User: The target is the acyl carrier protein from Rhizobiaceae.

Target sequence: MTTDTLKTEIIRHIAEYSDANADDITGSSMVDDLGIHSLELAELVMELEEKYDIEIETDSVESWNSLKTVDDIVAAVRAMLTAKAM

Starting nanobody: QVQLVESGGGVVQTGDSLMLSCTVSGHTSSSDNYGWFRQTPRKQREFVAAIMQKIGITIYGNSVKGRFTVSRDNAKNMVYLRMNSLKPEDTAVYFCAVLKNPYEEVVDEENYDYWGQGTQVTVSS

Backbone model:
Amino acid sequence: MTTDTLKTEIIRHIAEYSDANADDITGSSMVDDLGIHSLELAELVMELEEKYDIEIETDSVESWNSLKTVDDIVAAVRAMLTAKAM
Amino acid sequence: QVQLVESGGGVVQTGDSLMLSCTVSGHTSSSDNYGWFRQTPRKQREFVAAIMQKIGITIYGNSVKGRFTVSRDNAKNMVYLRMNSLKPEDTAVYFCAVLKNPYEEVVDEENYDYWGQGTQVTVSS
């Protein structure tokens, strides 16, 4: 499958926090380059947690800064969804 | 090649805490992910916990969430599993493993490239 439905949905949500067109956002896009900084990132994460009914846990409070690319966010959400379904 | 050696297993009582250690050596990368799995003789190997090193995200199986904590010490090349409120059903051989491809799912044992030999944890009632 060449299209990732979860990734596509997450990109749509990310586009709401950025001036970038959703069609121009890729997995390698830097969250910071999209204008999503610590406050907006926290809001985005909470929105995704609510949408997917997940809790994204980290090993430290500074770990949100480690979500640098769109793929990082997608990987976090996918990991939590897979663990939840177990 | 990566070598992993678990330690810290033993016999404990229901309600006790125990910390497992995993010593990691060899050709490691900052994008490697680490997982803990457990095995009883009659069941498939069960996902316990993982840490996605690059992004610091921790993932827990439903049966251990809230009781177990996975962490990493990069300076010592160590991965830890802190197990609190242990129950008899936590009795198993615990394995530490490394997942080299950071985009593979950490809950699927098939994705892990190198495995430790395991350490036994026995929880008495």

Expert: All structures and outcomes described here are computed predictions, not laboratory measurements.

User: With each chain numbered sequentially, what does G56Y/I57A do in the nanobody's CDR2?

Expert: Predicted affinity is lower. In the starting design, G56 only grazes the target's E57, T58, D59 and S63, while I57 rests against the target's I56, T58 and A76. The variant has no reliably modelled position on the target. Alanine may give up hydrophobic contact, or tyrosine may be too bulky, but the two effects cannot be separated. The starting design remains the template, the best design so far.

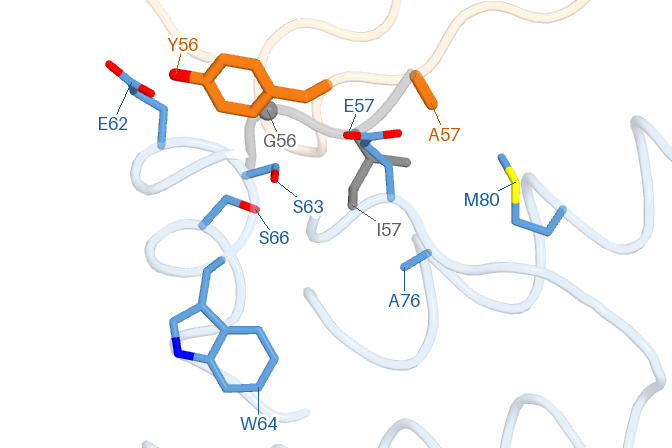
G56Y/I57A, with old side chains in gray, new ones in orange and target residues, including E57, S63 and A76, in blue. Each close-up shows one of several predicted models, with close polar atoms joined by dashes; the discussion ignores those that don't recur across predictions.

User: What about E104D, in CDR3?

Expert: It is predicted to be harmless, but brings no gain, so the template stays. Neither glutamate nor the shorter aspartate keeps a consistent contact with the target, which probably explains why the exchange matters so little.

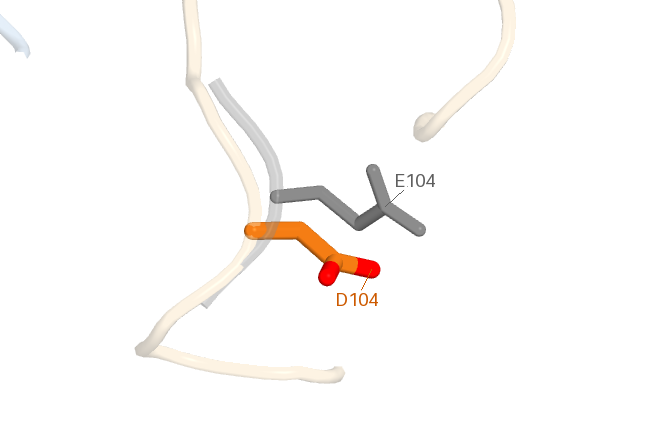
E104D, with no target residue near enough to be drawn.

User: How does I55N in CDR2 fare?

Expert: The variant is a poorer predicted binder and is dropped. The binder's I55 lies against the target's L67, D72 and A76, whereas with asparagine the complex is uncertain. Leucine and alanine offer a nonpolar surface, which a polar amide probably suits less well than isoleucine does.

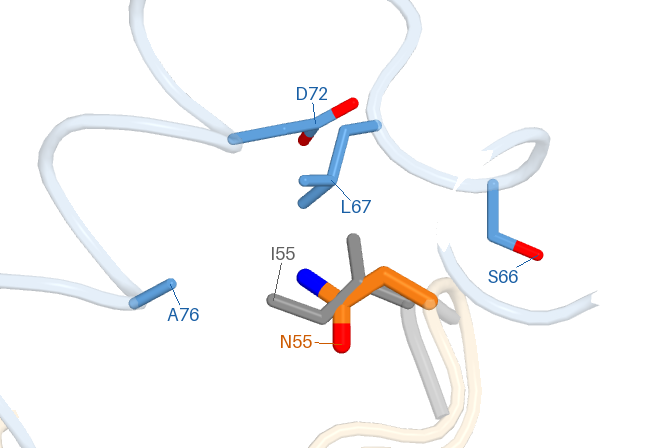
I55N overlaid on the template's pose, beside target S66, L67, D72 and A76.

User: And I55A/E105T?

Expert: This pair is predicted to be harmful and is not kept. It shortens I55 and replaces CDR3's E105, which leans on the target's R78 and hydrogen-bonds to its T82. No dependable binding arrangement emerges. Lost nonpolar contact at position 55 would agree with I55N, though the threonine may contribute too.

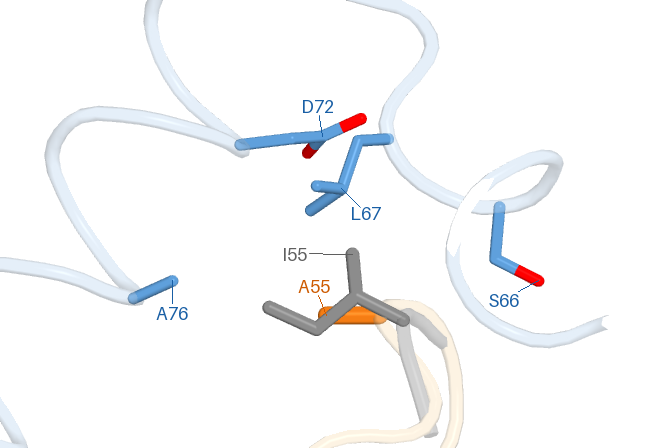
I55A overlaid on the template's pose, near target S66, L67, D72 and A76.

User: What happens with G56H?

Expert: Predicted affinity is higher, and this variant becomes the template. Where glycine hardly reaches the target, histidine settles against its E62. Elsewhere, the binder's I55 gains a backbone hydrogen bond to target S66, and the binder's I59 meets target A83. A polar side chain plausibly suits this stretch of acidic residues and serines, and may help seat CDR2.

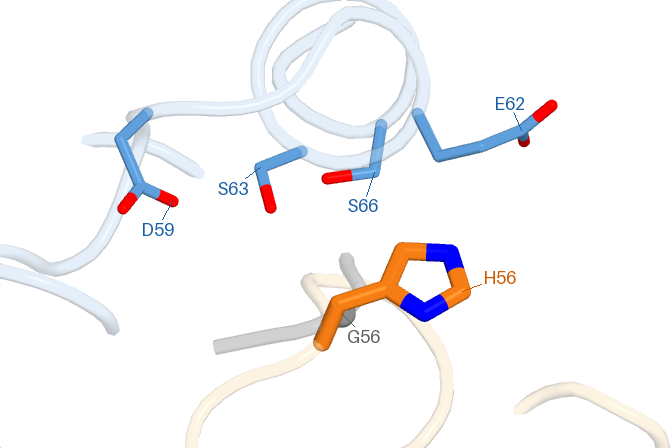
G56H with target D59, E62, S63 and S66.

User: On that template, what does I55F do?

Expert: Predicted affinity is about the same, so isoleucine stays. I55 touches the target's L67, D72, A75 and A76, besides its backbone bond to S66. Phenylalanine lies on target S66, D72 and A75 without that bond, and the binder's Y103 gains contact with target D72. The site seems able to accept another hydrophobic shape.

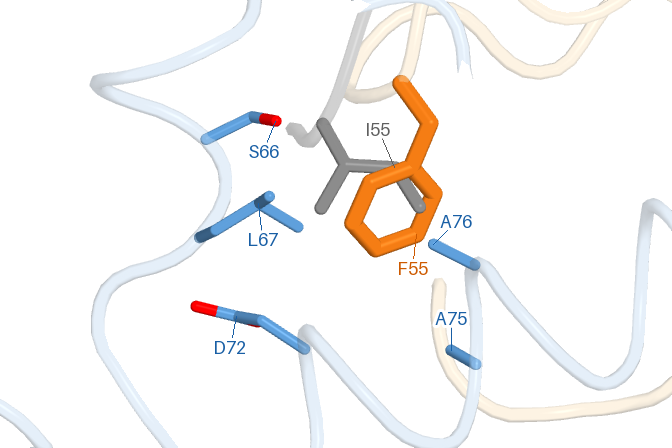
I55F among target S66, L67, D72, A75 and A76.

User: What is the effect of Y103R, in CDR3?

Expert: The mutation is predicted to be harmless here, though it is not adopted. Tyrosine rests on the target's D71 and hydrogen-bonds to its D72. Arginine might be expected to pair with those acids, but instead lies near the target's K7, another positive charge. These contacts do not explain why it is tolerated.

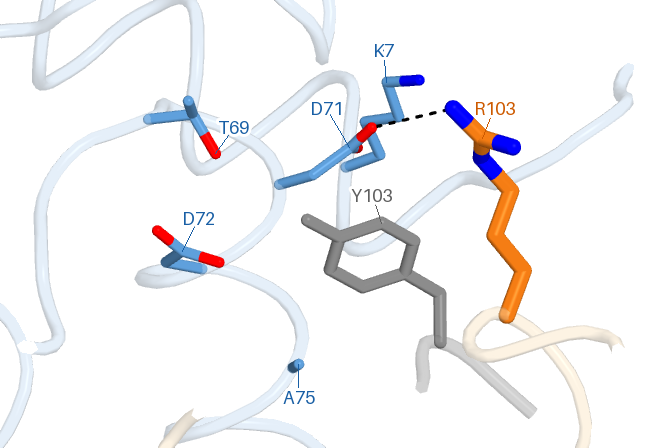
Y103R with target K7, T69, D71, D72 and A75.

User: How about I55K?

Expert: This is a far poorer predicted binder, and the template is unchanged. Isoleucine's contacts around the target's L67, A75 and A76 give way to a complex with no settled geometry. Although target D72 is close, the cost of burying a charge against nonpolar side chains probably outweighs any attraction.

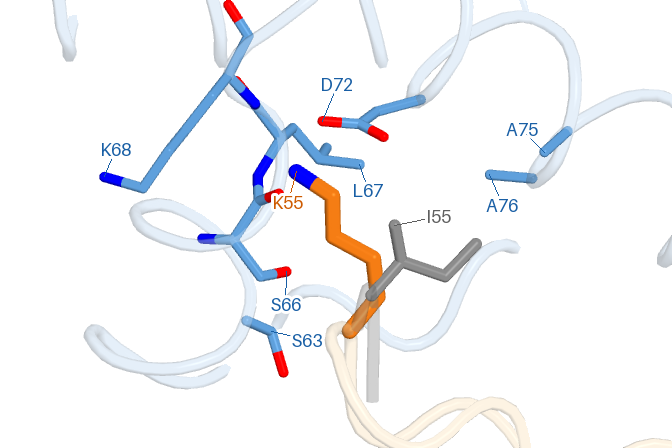
I55K overlaid on the template's pose, with target residues including L67, K68, D72 and A76.

User: What comes of K54H/I55W?

Expert: Predicted affinity is much lower, and neither mutation is kept. The binder's K54 forms a salt bridge with target D72, right beside I55, while the variant cannot be placed with confidence. Mostly neutral histidine would be a weak substitute in that bridge, and tryptophan may overfill a site that accepts phenylalanine. Either or both could be responsible.

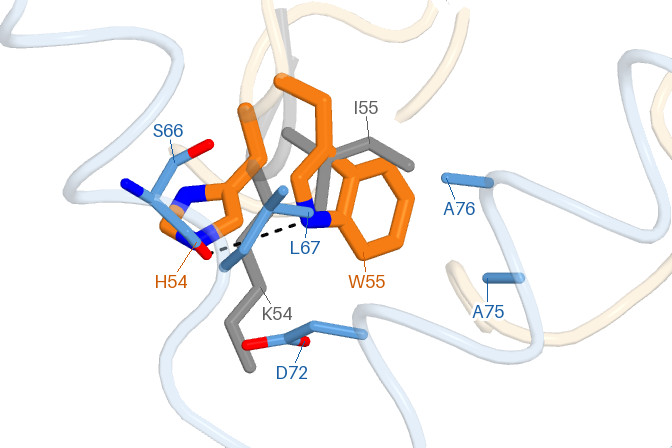
K54H/I55W with target S66, L67, D72, A75 and A76.

User: And I57L/V106P, spanning CDR2 and CDR3?

Expert: Together they are predicted to be helpful, and both enter the template. Leucine keeps isoleucine's contact with target A76 and adds M80. Proline sits against target A79, where valine had no lasting partner. The binder's H56 and Y103 gain contact with target S66 and D72 respectively, and its framework N62 hydrogen-bonds to the backbone of target K84, although its I59 leaves target A83. Better coverage of the helix's nonpolar face is a likely reason, but neither mutation can be credited alone.

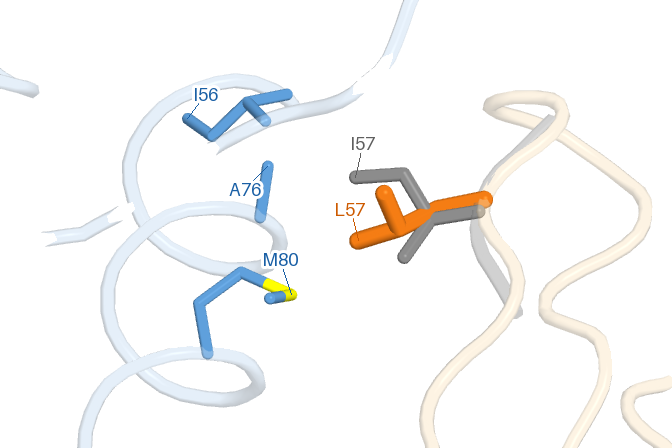
I57L with target I56, A76 and M80.

User: What does Y103R do in this background?

Expert: Here predicted affinity is lower, so tyrosine stays. Y103 contacts the target's D71 and D72, with a hydrogen bond to the latter. The variant is modelled in a different orientation, where arginine touches target H37 and E40, makes a backbone hydrogen bond to S38 and forms a salt bridge with E40. Those contacts apparently do not make up for leaving the earlier arrangement, and tolerance on one template need not carry over to another.

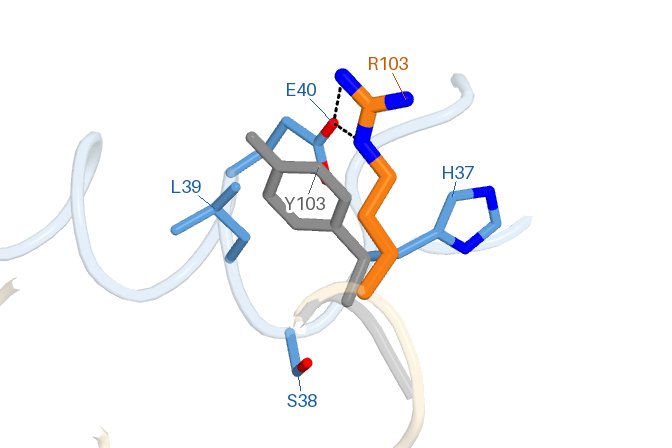
Y103R, with the old binder overlaid on the new pose, beside target H37, S38, L39 and E40.

User: What about T58I in the binder's CDR2?

Expert: It is an equally good predicted binder, more or less, and is not carried forward. Threonine just brushes the target's M80, and isoleucine finds no stable contact. Extra hydrophobicity probably offers little where the side chain does not engage the target.

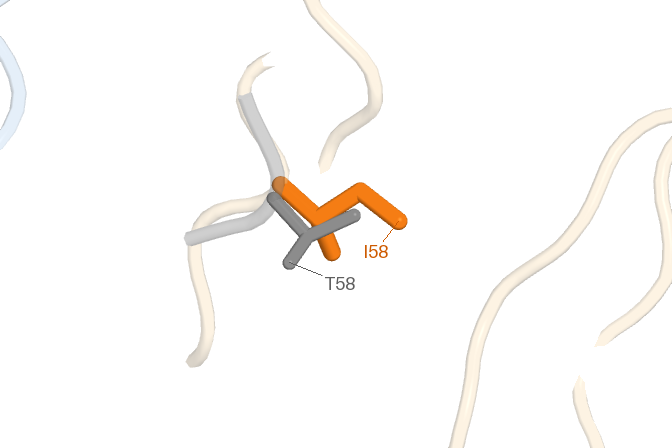
The binder's T58I, with no target residue close enough to show.

User: How does H56R compare with the template?

Expert: Predicted affinity is essentially unchanged, and histidine is retained. Both side chains lie against the target's S66, though with arginine the binder's I55 loses its backbone hydrogen bond to that serine. Arginine forms no salt bridge with the nearby acids, which may be why its charge adds nothing.

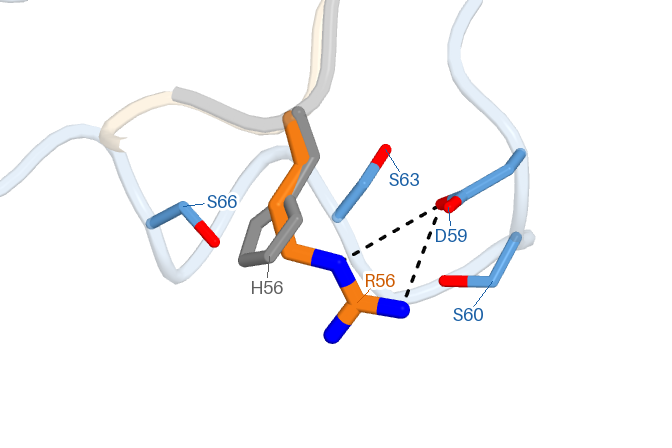
H56R with target D59, S60, S63 and S66.

User: And K54N/Y103R?

Expert: The combination is predicted to be very harmful and is set aside. It replaces both the lysine that forms a salt bridge with target D72 and the tyrosine that hydrogen-bonds to it, and no convincing complex results. Y103R alone does less damage on this template, which suggests that K54 matters, at least once the tyrosine is gone.

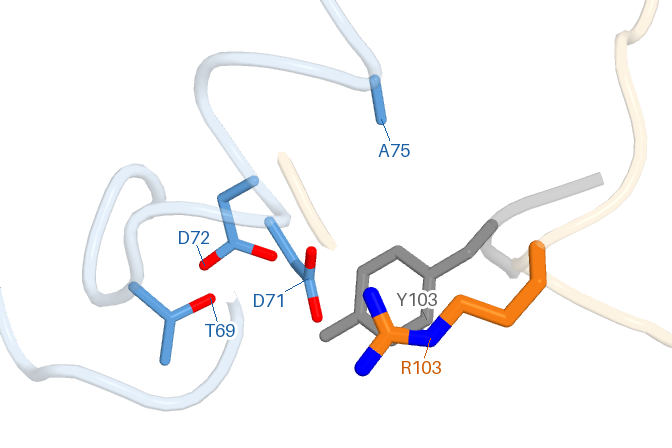
Y103R with target T69, D71, D72 and A75.

User: What does E105N do?

Expert: Predicted affinity is much higher, making this the new template. Glutamate lies along the target's R78 and T82, with a salt bridge to the first and a hydrogen bond to the second. Asparagine still touches R78 and bonds to T82, but has no salt bridge. The binder's H56 regains target E62, while its Y103 loses the hydrogen bond to target D72. The contacts do not account for so large a gain. One possibility is that a neutral amide is easier to bury against a target that is acidic overall.

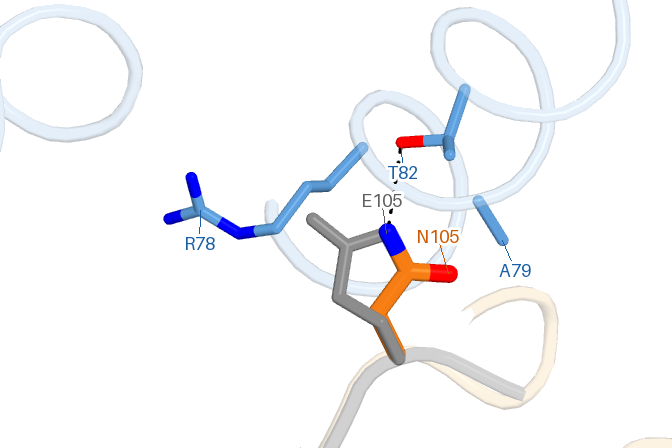
E105N with target R78, A79 and T82.

User: How does M52L/Y103D turn out?

Expert: It is a much poorer predicted binder, so the template stands. There, CDR2's M52 touches target A75, and Y103 covers target D71 and D72. The variant's placement is unresolved. An aspartate facing those acids would probably be repelled, though leucine's shorter, branched shape may also play a part.

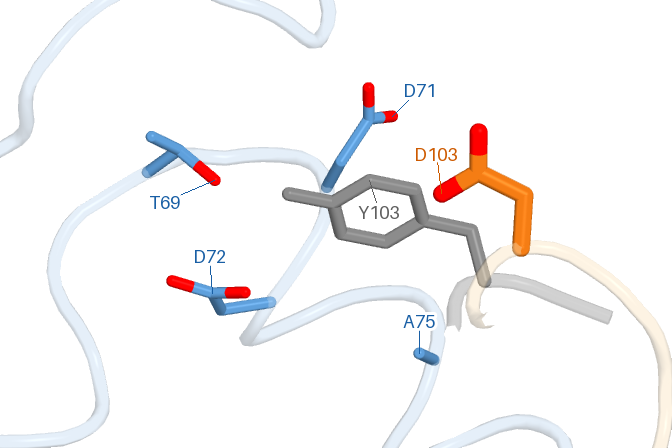
Y103D overlaid on the template's pose, near target T69, D71, D72 and A75.

User: What about Y103S/N105W?

Expert: Predicted affinity is far lower, and the pair is discarded. No trustworthy model of the complex results. Serine is probably too small to replace the tyrosine ring on target D71 and D72, while tryptophan may crowd target R78 and forfeit asparagine's hydrogen bond to T82. Their separate shares are unknown.

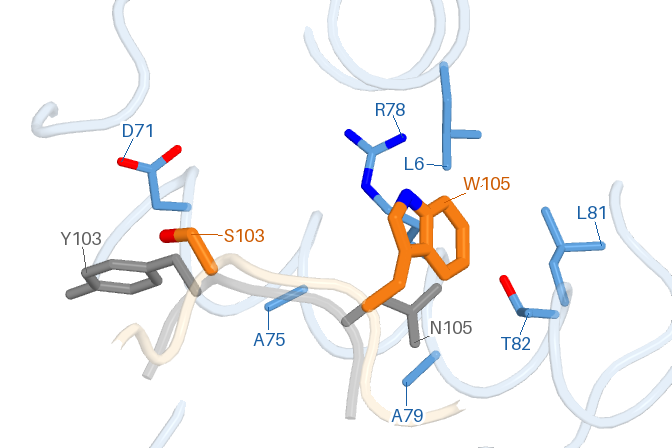
Y103S/N105W overlaid on the template's pose, with target residues including D71, A75, R78 and T82.

User: What is the result of D108L, in CDR3?

Expert: The variant is a better predicted binder and takes over as the template. Aspartate only skims the target's T82, whereas leucine sits against it, although the binder's I59 loses contact with target A79. Leucine plausibly suits threonine's methyl group, and it also removes a negative charge facing an acidic protein.

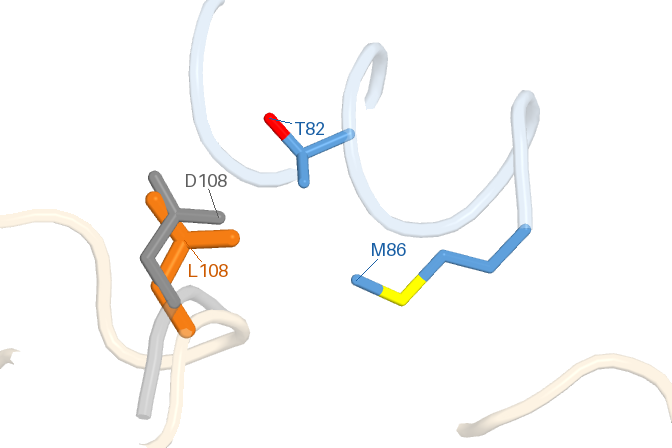
D108L with target T82 and M86.

User: And V107P, next to it?

Expert: It is predicted to be harmless, without improving on valine, which stays. Either residue nestles against the target's A79, T82, A83 and M86, so a compact nonpolar side chain seems sufficient. The binder's F47, I59 and N105 pick up contacts with target M86, A79 and R78 respectively, while its P106 loses target A79.

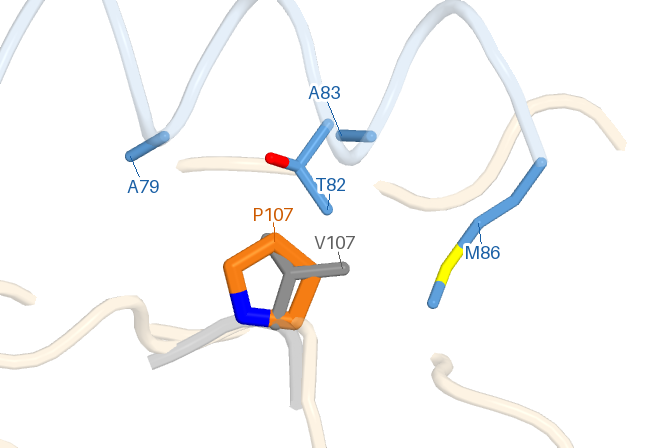
V107P with target A79, T82, A83 and M86.

User: Which design is best overall?

Expert: The one carrying G56H/I57L/E105N/V106P/D108L. Its predicted affinity is far higher than the starting nanobody's, and its interface is modelled with confidence.

Final sequence: QVQLVESGGGVVQTGDSLMLSCTVSGHTSSSDNYGWFRQTPRKQREFVAAIMQKIHLTIYGNSVKGRFTVSRDNAKNMVYLRMNSLKPEDTAVYFCAVLKNPYENPVLEENYDYWGQGTQVTVSS

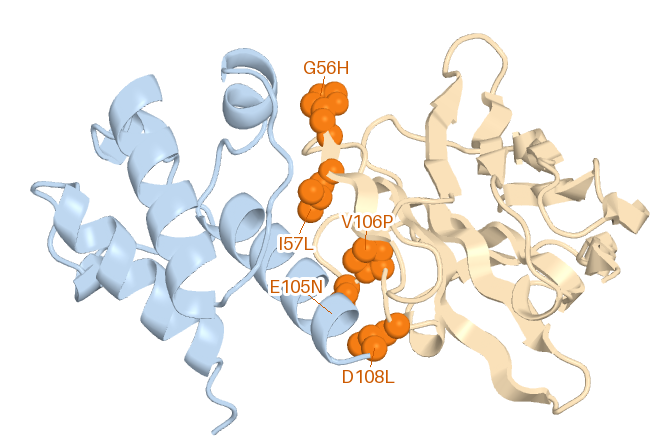
The whole final complex, with the target in pale blue, the binder in pale orange and side chains that differ from the start as orange spheres.

User: What does this target want from a binder?

Expert: The predictions favor nonpolar side chains along the target's last helix. In CDR2, M52 meets target A75, I55 meets L67 and A76, and L57 and I59 meet M80. In CDR3, P106, V107 and L108 together cover target A79, T82, A83 and M86. Phenylalanine is tolerated at binder position 55, and proline at 107.

Around that surface, they favor specific polar partners: the binder's K54 for target D72, its Y103 over target D71 and D72, and asparagine rather than glutamate at 105 to hydrogen-bond with target T82. Framework N62 bonds to the backbone of target K84 and M86. Histidine or arginine serves at binder position 56, while the mutations at 58 and 104 make little difference.

They disfavor asparagine and especially lysine at binder position 55, and make replacing Y103 risky. Losing K54, shrinking position 57 to alanine, or placing tryptophan at 55 or 105 also looks unfavorable, although that evidence comes only from paired mutations.